Reading a nanobody interface with a HesB/YadR/YfhF-family protein

A tyrosine on a β-strand, touched by the starting nanobody's CDR3 loop, marks this site on a HesB/YadR/YfhF-family protein from Desulfovibrionaceae. The site also includes neighbouring strands, a helix and several loops.

Target sequence: MFTLTVPAAMLDKLRAMLAEEDDGTCVRLREYKHGSGCSSKVILGLGMEEQDMDEDVRVDVEDVPFIAEKDFLVKYGTVFTLSFNDNNEVLLFAEQA

Starting nanobody: EVQLVESGGRLVRTGGSLRLSCAASGRIRSHYTLGWFRQAPGKEREVVAAILWSDGTTWHADFVKGRFTISRDNAKNTVYLQMNSLKPEDTAVYYCAALNSLNPRAFDADYWGQGTQVTVSS

Predicted complex (target, then binder):
Amino acid sequence: MFTLTVPAAMLDKLRAMLAEEDDGTCVRLREYKHGSGCSSKVILGLGMEEQDMDEDVRVDVEDVPFIAEKDFLVKYGTVFTLSFNDNNEVLLFAEQA
Amino acid sequence: EVQLVESGGRLVRTGGSLRLSCAASGRIRSHYTLGWFRQAPGKEREVVAAILWSDGTTWHADFVKGRFTISRDNAKNTVYLQMNSLKPEDTAVYYCAALNSLNPRAFDADYWGQGTQVTVSS
């Protein structure tokens, strides 16, 4: 189980995007690489994928399904916040990382 | 499945301009970010610019800010990289890439094109 604070405007955007996807698509919290090679850094962000019934934990915020792998939650904790920055980019923060 | 084909790479003089194109086959999902990476000889691949397909939110690396501009044409399933004020250090193979990400700063890629060579002469 994890908790996620999501701005209303972001839920509206995600809802519209999910309506264009195949049934069963969820919003995934995950790691991404930023940069390359030895200088690469890890950032957190969102993707869209089907739920893995064995490896994912699912939390619905209103009608929007969010998923995260169990190993991701072990690494980053269970409390997250989503926001937009000034460039309209999605930011994902782990509150206890 | 998305296939990516780059075009437009060529030899140009320092200070010149060039536009790269990346044609995508198949349906580009709204949750994908498309963008450009480059790799110069003996260097690691680095991200240049990216654009979120759904709303056109862009990101550009600091080393190209003000010189390169990413854009898209939804009707043509095509992403562009306009390259101005080119320098010899911009010489590299430029790759189009696509990533399942809602944040254009995320740089790994699920799909890669074959690359197009850009050479900037002194």

Every structure and every effect on binding described here comes from computation, not from measurement. Residues are numbered sequentially along each chain, without an antibody numbering scheme. Each candidate makes substitutions in the working design, the best nanobody so far, and replaces it only if predicted binding improves.

1. What does L102I/F107T, in CDR3, do to the starting design? Result: Predicted binding is improved, and this becomes the working design. Ile102 keeps leucine's packing against target Met17 and Leu46 and its backbone hydrogen bond to Leu46, while exchanging Gly47 and Met48 for Val90. Where Phe107 rested against target His34 and Gly35, Thr107 still touches His34 and hydrogen bonds to the backbone of Lys33 and Gly35. A polar residue may suit this exposed backbone, but neither substitution is tested alone.

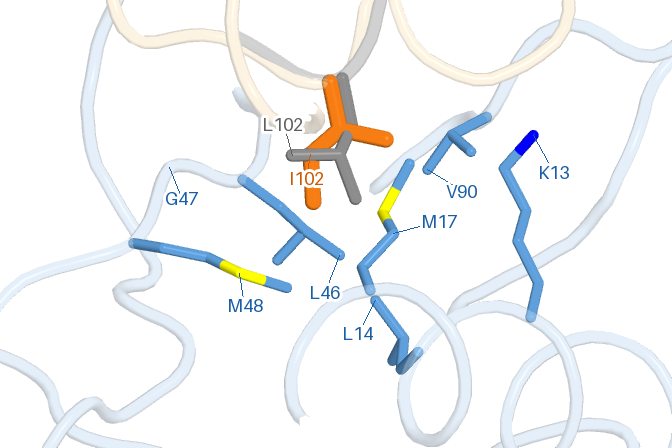
L102I is shown near target Met17, Leu46 and Val90, with the old side chain gray, the new one orange and target residues blue. Each close-up shows one of several predicted models, with close polar atoms joined by dashes; some don't hold up in repeat predictions, and the text doesn't count them.

2. How does T57Y/A106M, spanning CDR2 and CDR3, fare? Result: Predicted affinity falls. Thr57 lay against target Glu89, whereas tyrosine only grazes Asn87 and Asn88. Methionine loses the contact Ala106 made with target Tyr32. Either larger side chain may fit poorly.

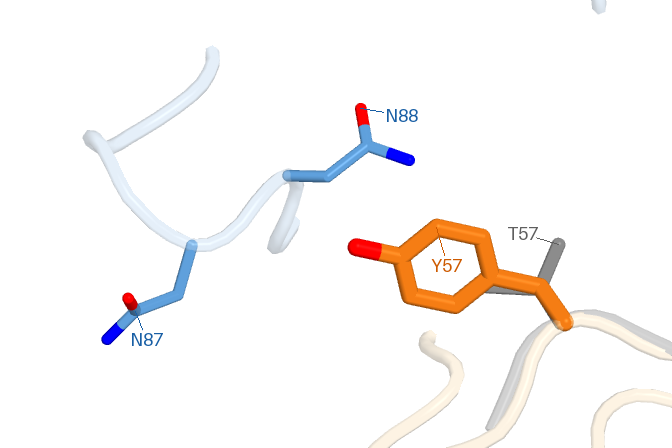
T57Y is shown beside target Asn87 and Asn88, with the old binder overlaid on the new pose.

3. What follows from N100D/I102Y in CDR3? Result: Predicted binding is greatly reduced. No reliable pose emerges, so the new contacts are unknown. Adding charge near target Met48, or a ring between target Met17 and Leu46, could be responsible.

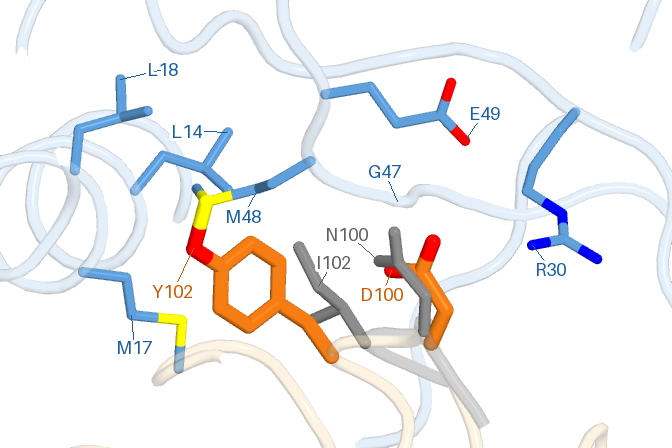
N100D/I102Y is shown with target Met17, Arg30, Gly47 and Met48.

4. What is the effect of H31L in CDR1? Result: This is a much poorer predicted binder. His31 hydrogen bonded to target Glu21 and touched Met48. Leucine lies against target Leu46, Gly47 and Met48 but cannot make that bond. The pose shifts, and binder Asp55 loses its salt bridge to target Lys13. Hydrophobic contact apparently cannot replace the polar anchor.

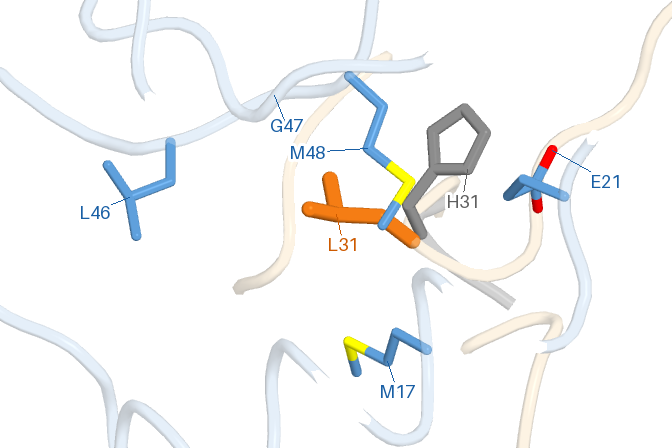
H31L is shown with target Glu21, Leu46, Gly47 and Met48.

5. How does T107H in CDR3 compare with the working design? Result: Predicted affinity rises, and His107 is carried forward. Like threonine, it bonds to the backbone of target Lys33 and Gly35 and touches His34. Elsewhere, binder Val47 gains contact with target Gly35, and binder Arg105 gains a hydrogen bond to target His34 while losing its salt bridge to Glu89. The local contacts change little, so the benefit may lie in these adjustments.

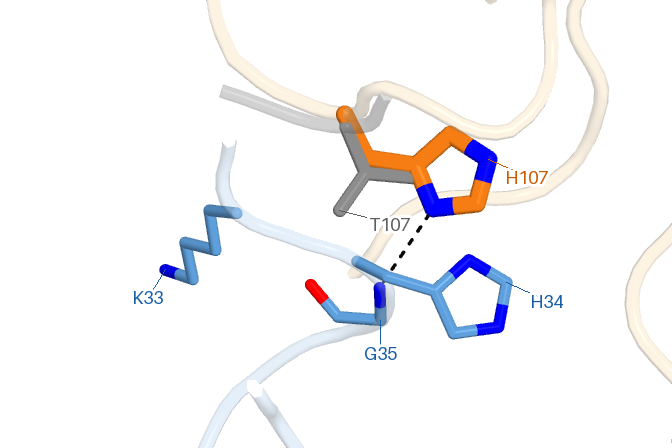
T107H is shown with target Lys33, His34 and Gly35.

6. What happens with T57K/R105Y, in CDR2 and CDR3? Result: Predicted affinity falls sharply. Lys57 rests on target Asn88, which threonine only brushed. Tyr105 keeps arginine's packing against target His34 and Glu89 but lacks its side-chain hydrogen bond to His34. That loss may matter, though the two substitutions cannot be separated.

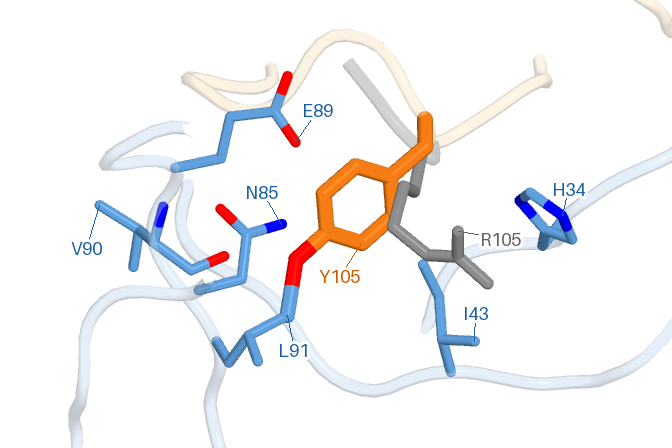
R105Y is shown with target His34, Ile43 and Glu89.

7. Where does S30F/D55S, in CDR1 and CDR2, leave predicted binding? Result: It is greatly reduced. Phe30 replaces serine's hydrogen bond to target Glu20 with packing, and its backbone bonds to Glu21. Ser55 makes no lasting contact where aspartate paired with target Lys13. Either lost polar interaction could be costly on this charged surface.

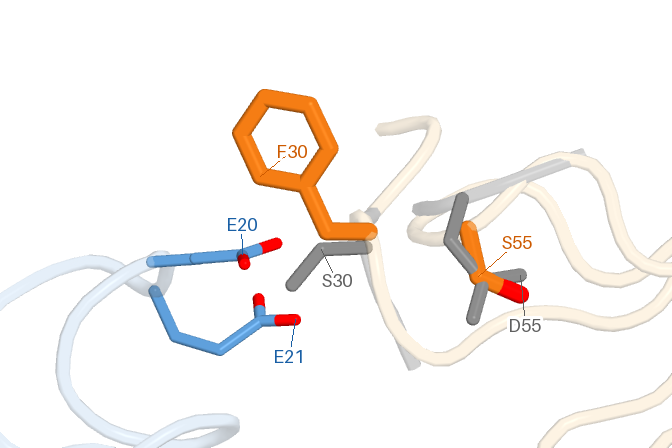
S30F/D55S is shown with target Glu20 and Glu21, with the old binder overlaid on the new pose.

8. What does N100I do in CDR3? Result: The candidate is a far poorer predicted binder. Asn100 bonded to target Tyr32 through its backbone and to the backbone of target Met48 through its side chain. Isoleucine merely skims Gly47 and Met48, the pose moves, and the bridge to target Lys13 is lost. The amide probably helps position the loop.

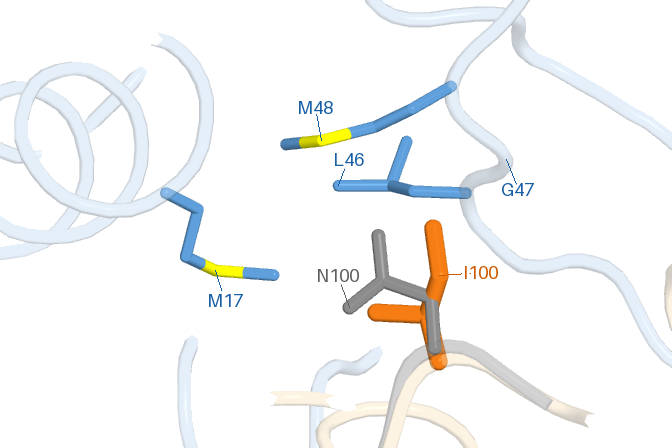
N100I is shown near target Gly47 and Met48, with the old binder overlaid on the new pose.

9. How does L52F in CDR2 fare? Result: Predicted affinity falls steeply. Leu52 hardly reached target Lys13, and phenylalanine finds no stable partner. Despite gains elsewhere, binder Asp55 loses target Lys13, and binder Val47 loses target Gly35 and Ser36, suggesting an indirect cost of the larger ring.

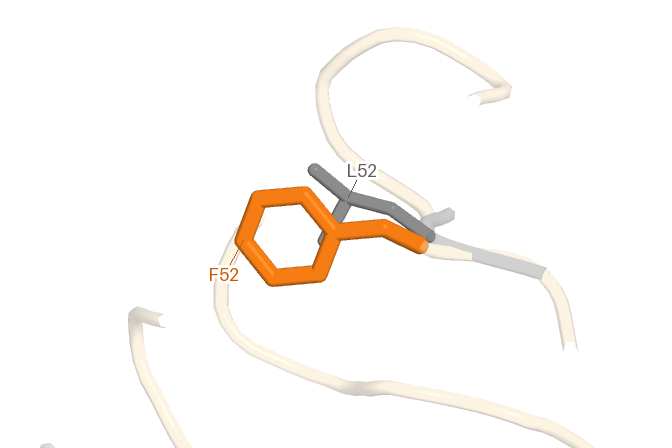
L52F is shown with the old binder overlaid on the new pose and no target residue near enough to draw.

10. What comes of N103E in CDR3? Result: Predicted binding is much reduced. Asn103 hydrogen bonded to the backbone of target Val90, whereas glutamate only lies against Glu89 and Val90. Losing that bond and placing a negative charge beside Glu89 may both hurt. The bridge to target Lys13 also disappears.

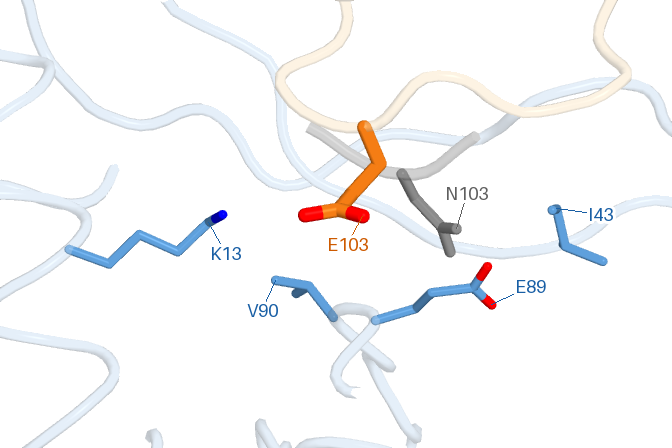
N103E is shown with target Lys13, Glu89 and Val90.

11. What is the effect of N100M in CDR3? Result: This is a far poorer predicted binder, with no dependable pose. Methionine cannot reproduce asparagine's side-chain bond to the backbone of target Met48, a plausible cause that also fits N100I.

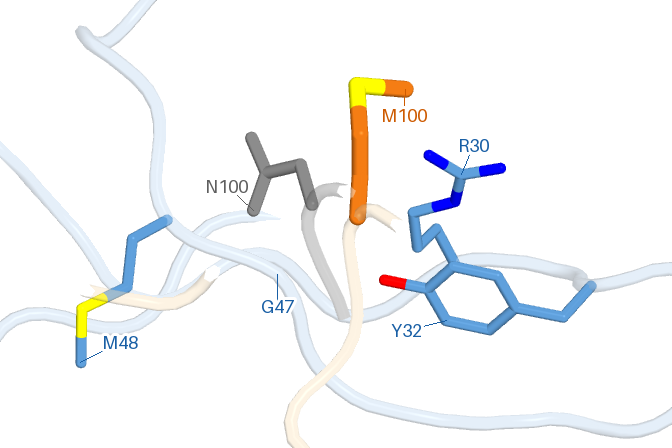
N100M is shown with target Tyr32, Gly47 and Met48.

12. How does R105K in CDR3 compare? Result: Predicted binding is reduced. Lysine retains the backbone bond to target His34 and the packing against His34 and Glu89, and adds a salt bridge to Glu89. It lacks arginine's side-chain bond to His34, which seems more valuable than that charge pair.

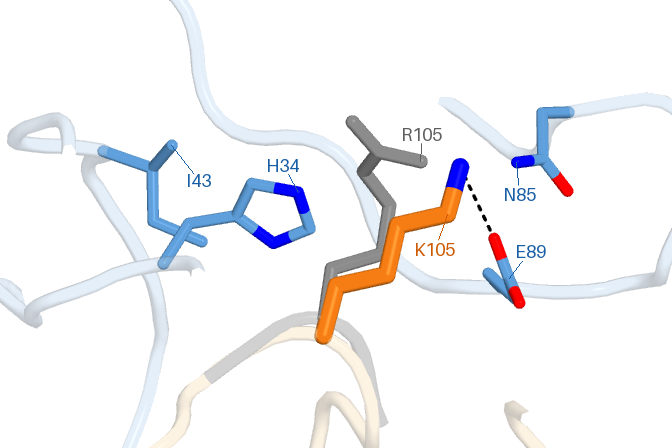
R105K is shown with target His34, Ile43 and Glu89.

13. What happens with S54K in CDR2? Result: Predicted affinity falls a long way. Ser54 sat lightly against target Lys13 and Met17, while lysine forms a salt bridge with Glu20. The pose shifts, losing interactions with target Lys13, Gly35 and Ser36. The new pairing appears to come at the expense of existing ones.

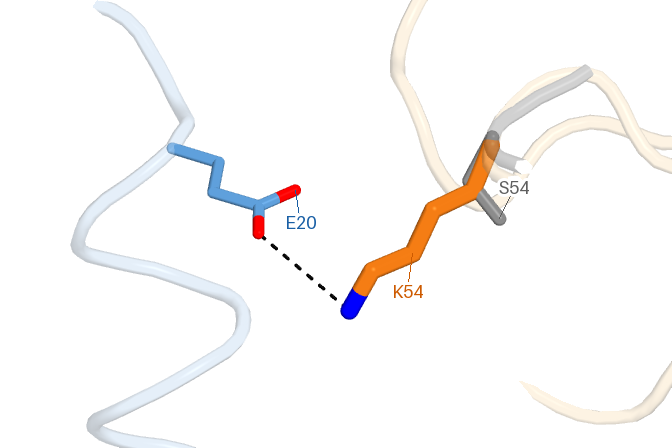
S54K is shown beside target Glu20, with the old binder overlaid on the new pose.

14. What does S101P do in CDR3? Result: Predicted binding is greatly reduced. Ser101 lay against target Tyr32, but the proline variant cannot be placed with confidence. Proline's restricted backbone may distort the loop.

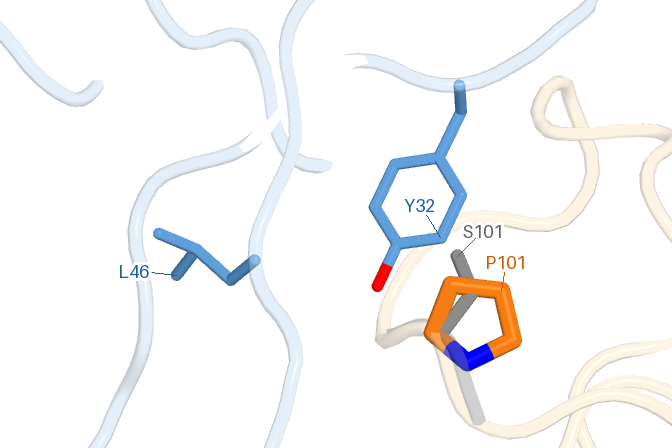
S101P is shown with target Tyr32 and Leu46.

15. How does H31F/S101I, in CDR1 and CDR3, fare? Result: It is a much poorer predicted binder and has no trustworthy pose. Phenylalanine cannot make histidine's bond to target Glu21, and isoleucine may crowd target Tyr32, but no modelled contacts confirm either explanation.

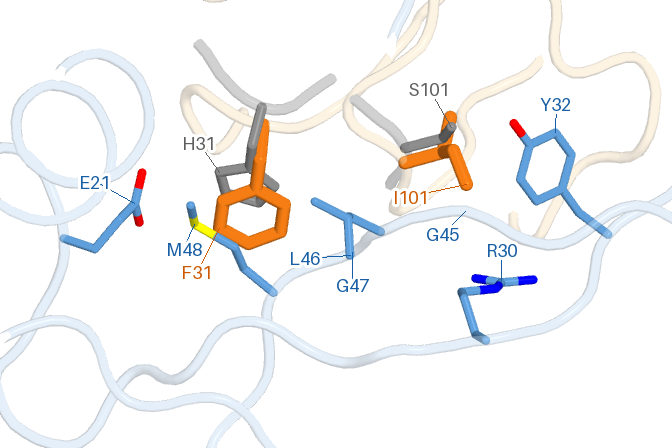
H31F/S101I is shown with target Glu21, Tyr32 and Met48.

16. What follows from H31W/R105Y, in the same two loops? Result: Predicted affinity falls sharply. Trp31 touches target Met17, Glu21 and Met48 without histidine's hydrogen bond to Glu21. Tyr105 bonds to target His34 and the backbone of Lys33, but its own backbone no longer bonds to His34. Interactions with target Lys13, Gly35 and Ser36 are also lost. Neither substitution can be singled out.

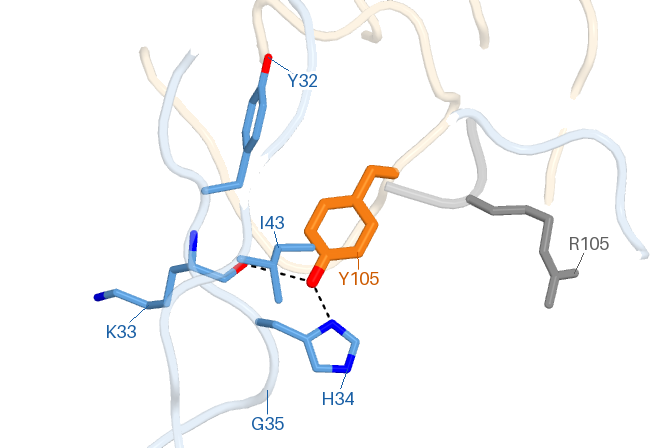
R105Y is shown near target Lys33, His34 and Ile43, with the old binder overlaid on the new pose.

17. What is the effect of I102A in CDR3? Result: Predicted binding is much reduced. Alanine keeps the backbone bond and packing with target Leu46 but no longer reaches Met17. Filling this hydrophobic space therefore appears important.

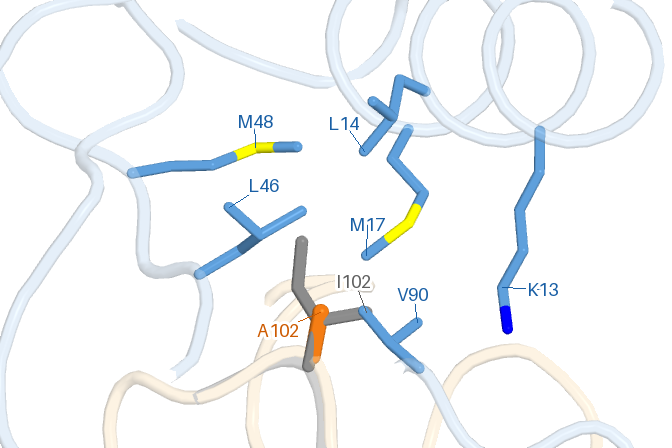
I102A is shown with target Leu14, Met17, Leu46 and Val90.

The best design overall is candidate 5, which differs from the start by L102I/F107H and is a far better predicted binder than the starting nanobody.

Final sequence: EVQLVESGGRLVRTGGSLRLSCAASGRIRSHYTLGWFRQAPGKEREVVAAILWSDGTTWHADFVKGRFTISRDNAKNTVYLQMNSLKPEDTAVYYCAALNSINPRAHDADYWGQGTQVTVSS

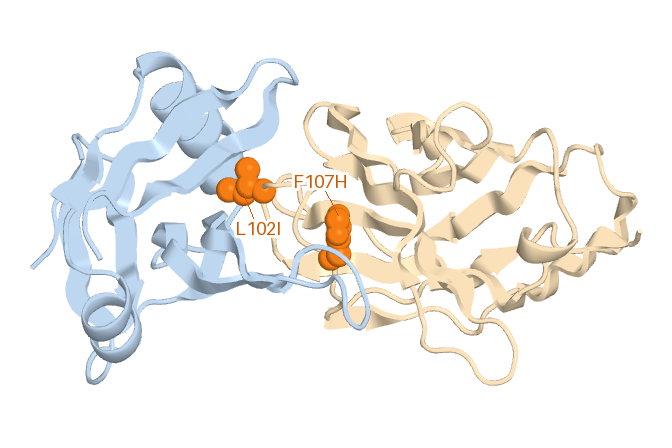
The final complex is shown with the target pale blue, the binder pale orange and the side chains changed by L102I/F107H as orange spheres.

For this target, the predictions favor a CDR3 that combines hydrophobic packing with hydrogen bonds to the target's backbone. Binder position 102 suits an aliphatic side chain such as isoleucine, large enough to reach target Met17 as well as Leu46. Asparagines at 100 and 103 bond to the backbone of target Met48 and Val90, while small residues at 101 and 106 lie against target Tyr32. Around target His34, the preferred binder residues among those tried are arginine at 105 and histidine at 107.

Outside CDR3, the predictions favor keeping binder His31 bonded to target Glu21 and binder Asp55 paired with target Lys13, a bridge missing from many of the poorest candidates. They disfavor hydrophobic replacements at binder positions 31 and 100, proline at 101, alanine at 102, glutamate at 103, and the larger side chains tried at 52 and 54. A new salt bridge or extra packing is not enough on its own to improve predicted binding, especially when established hydrogen bonds are lost.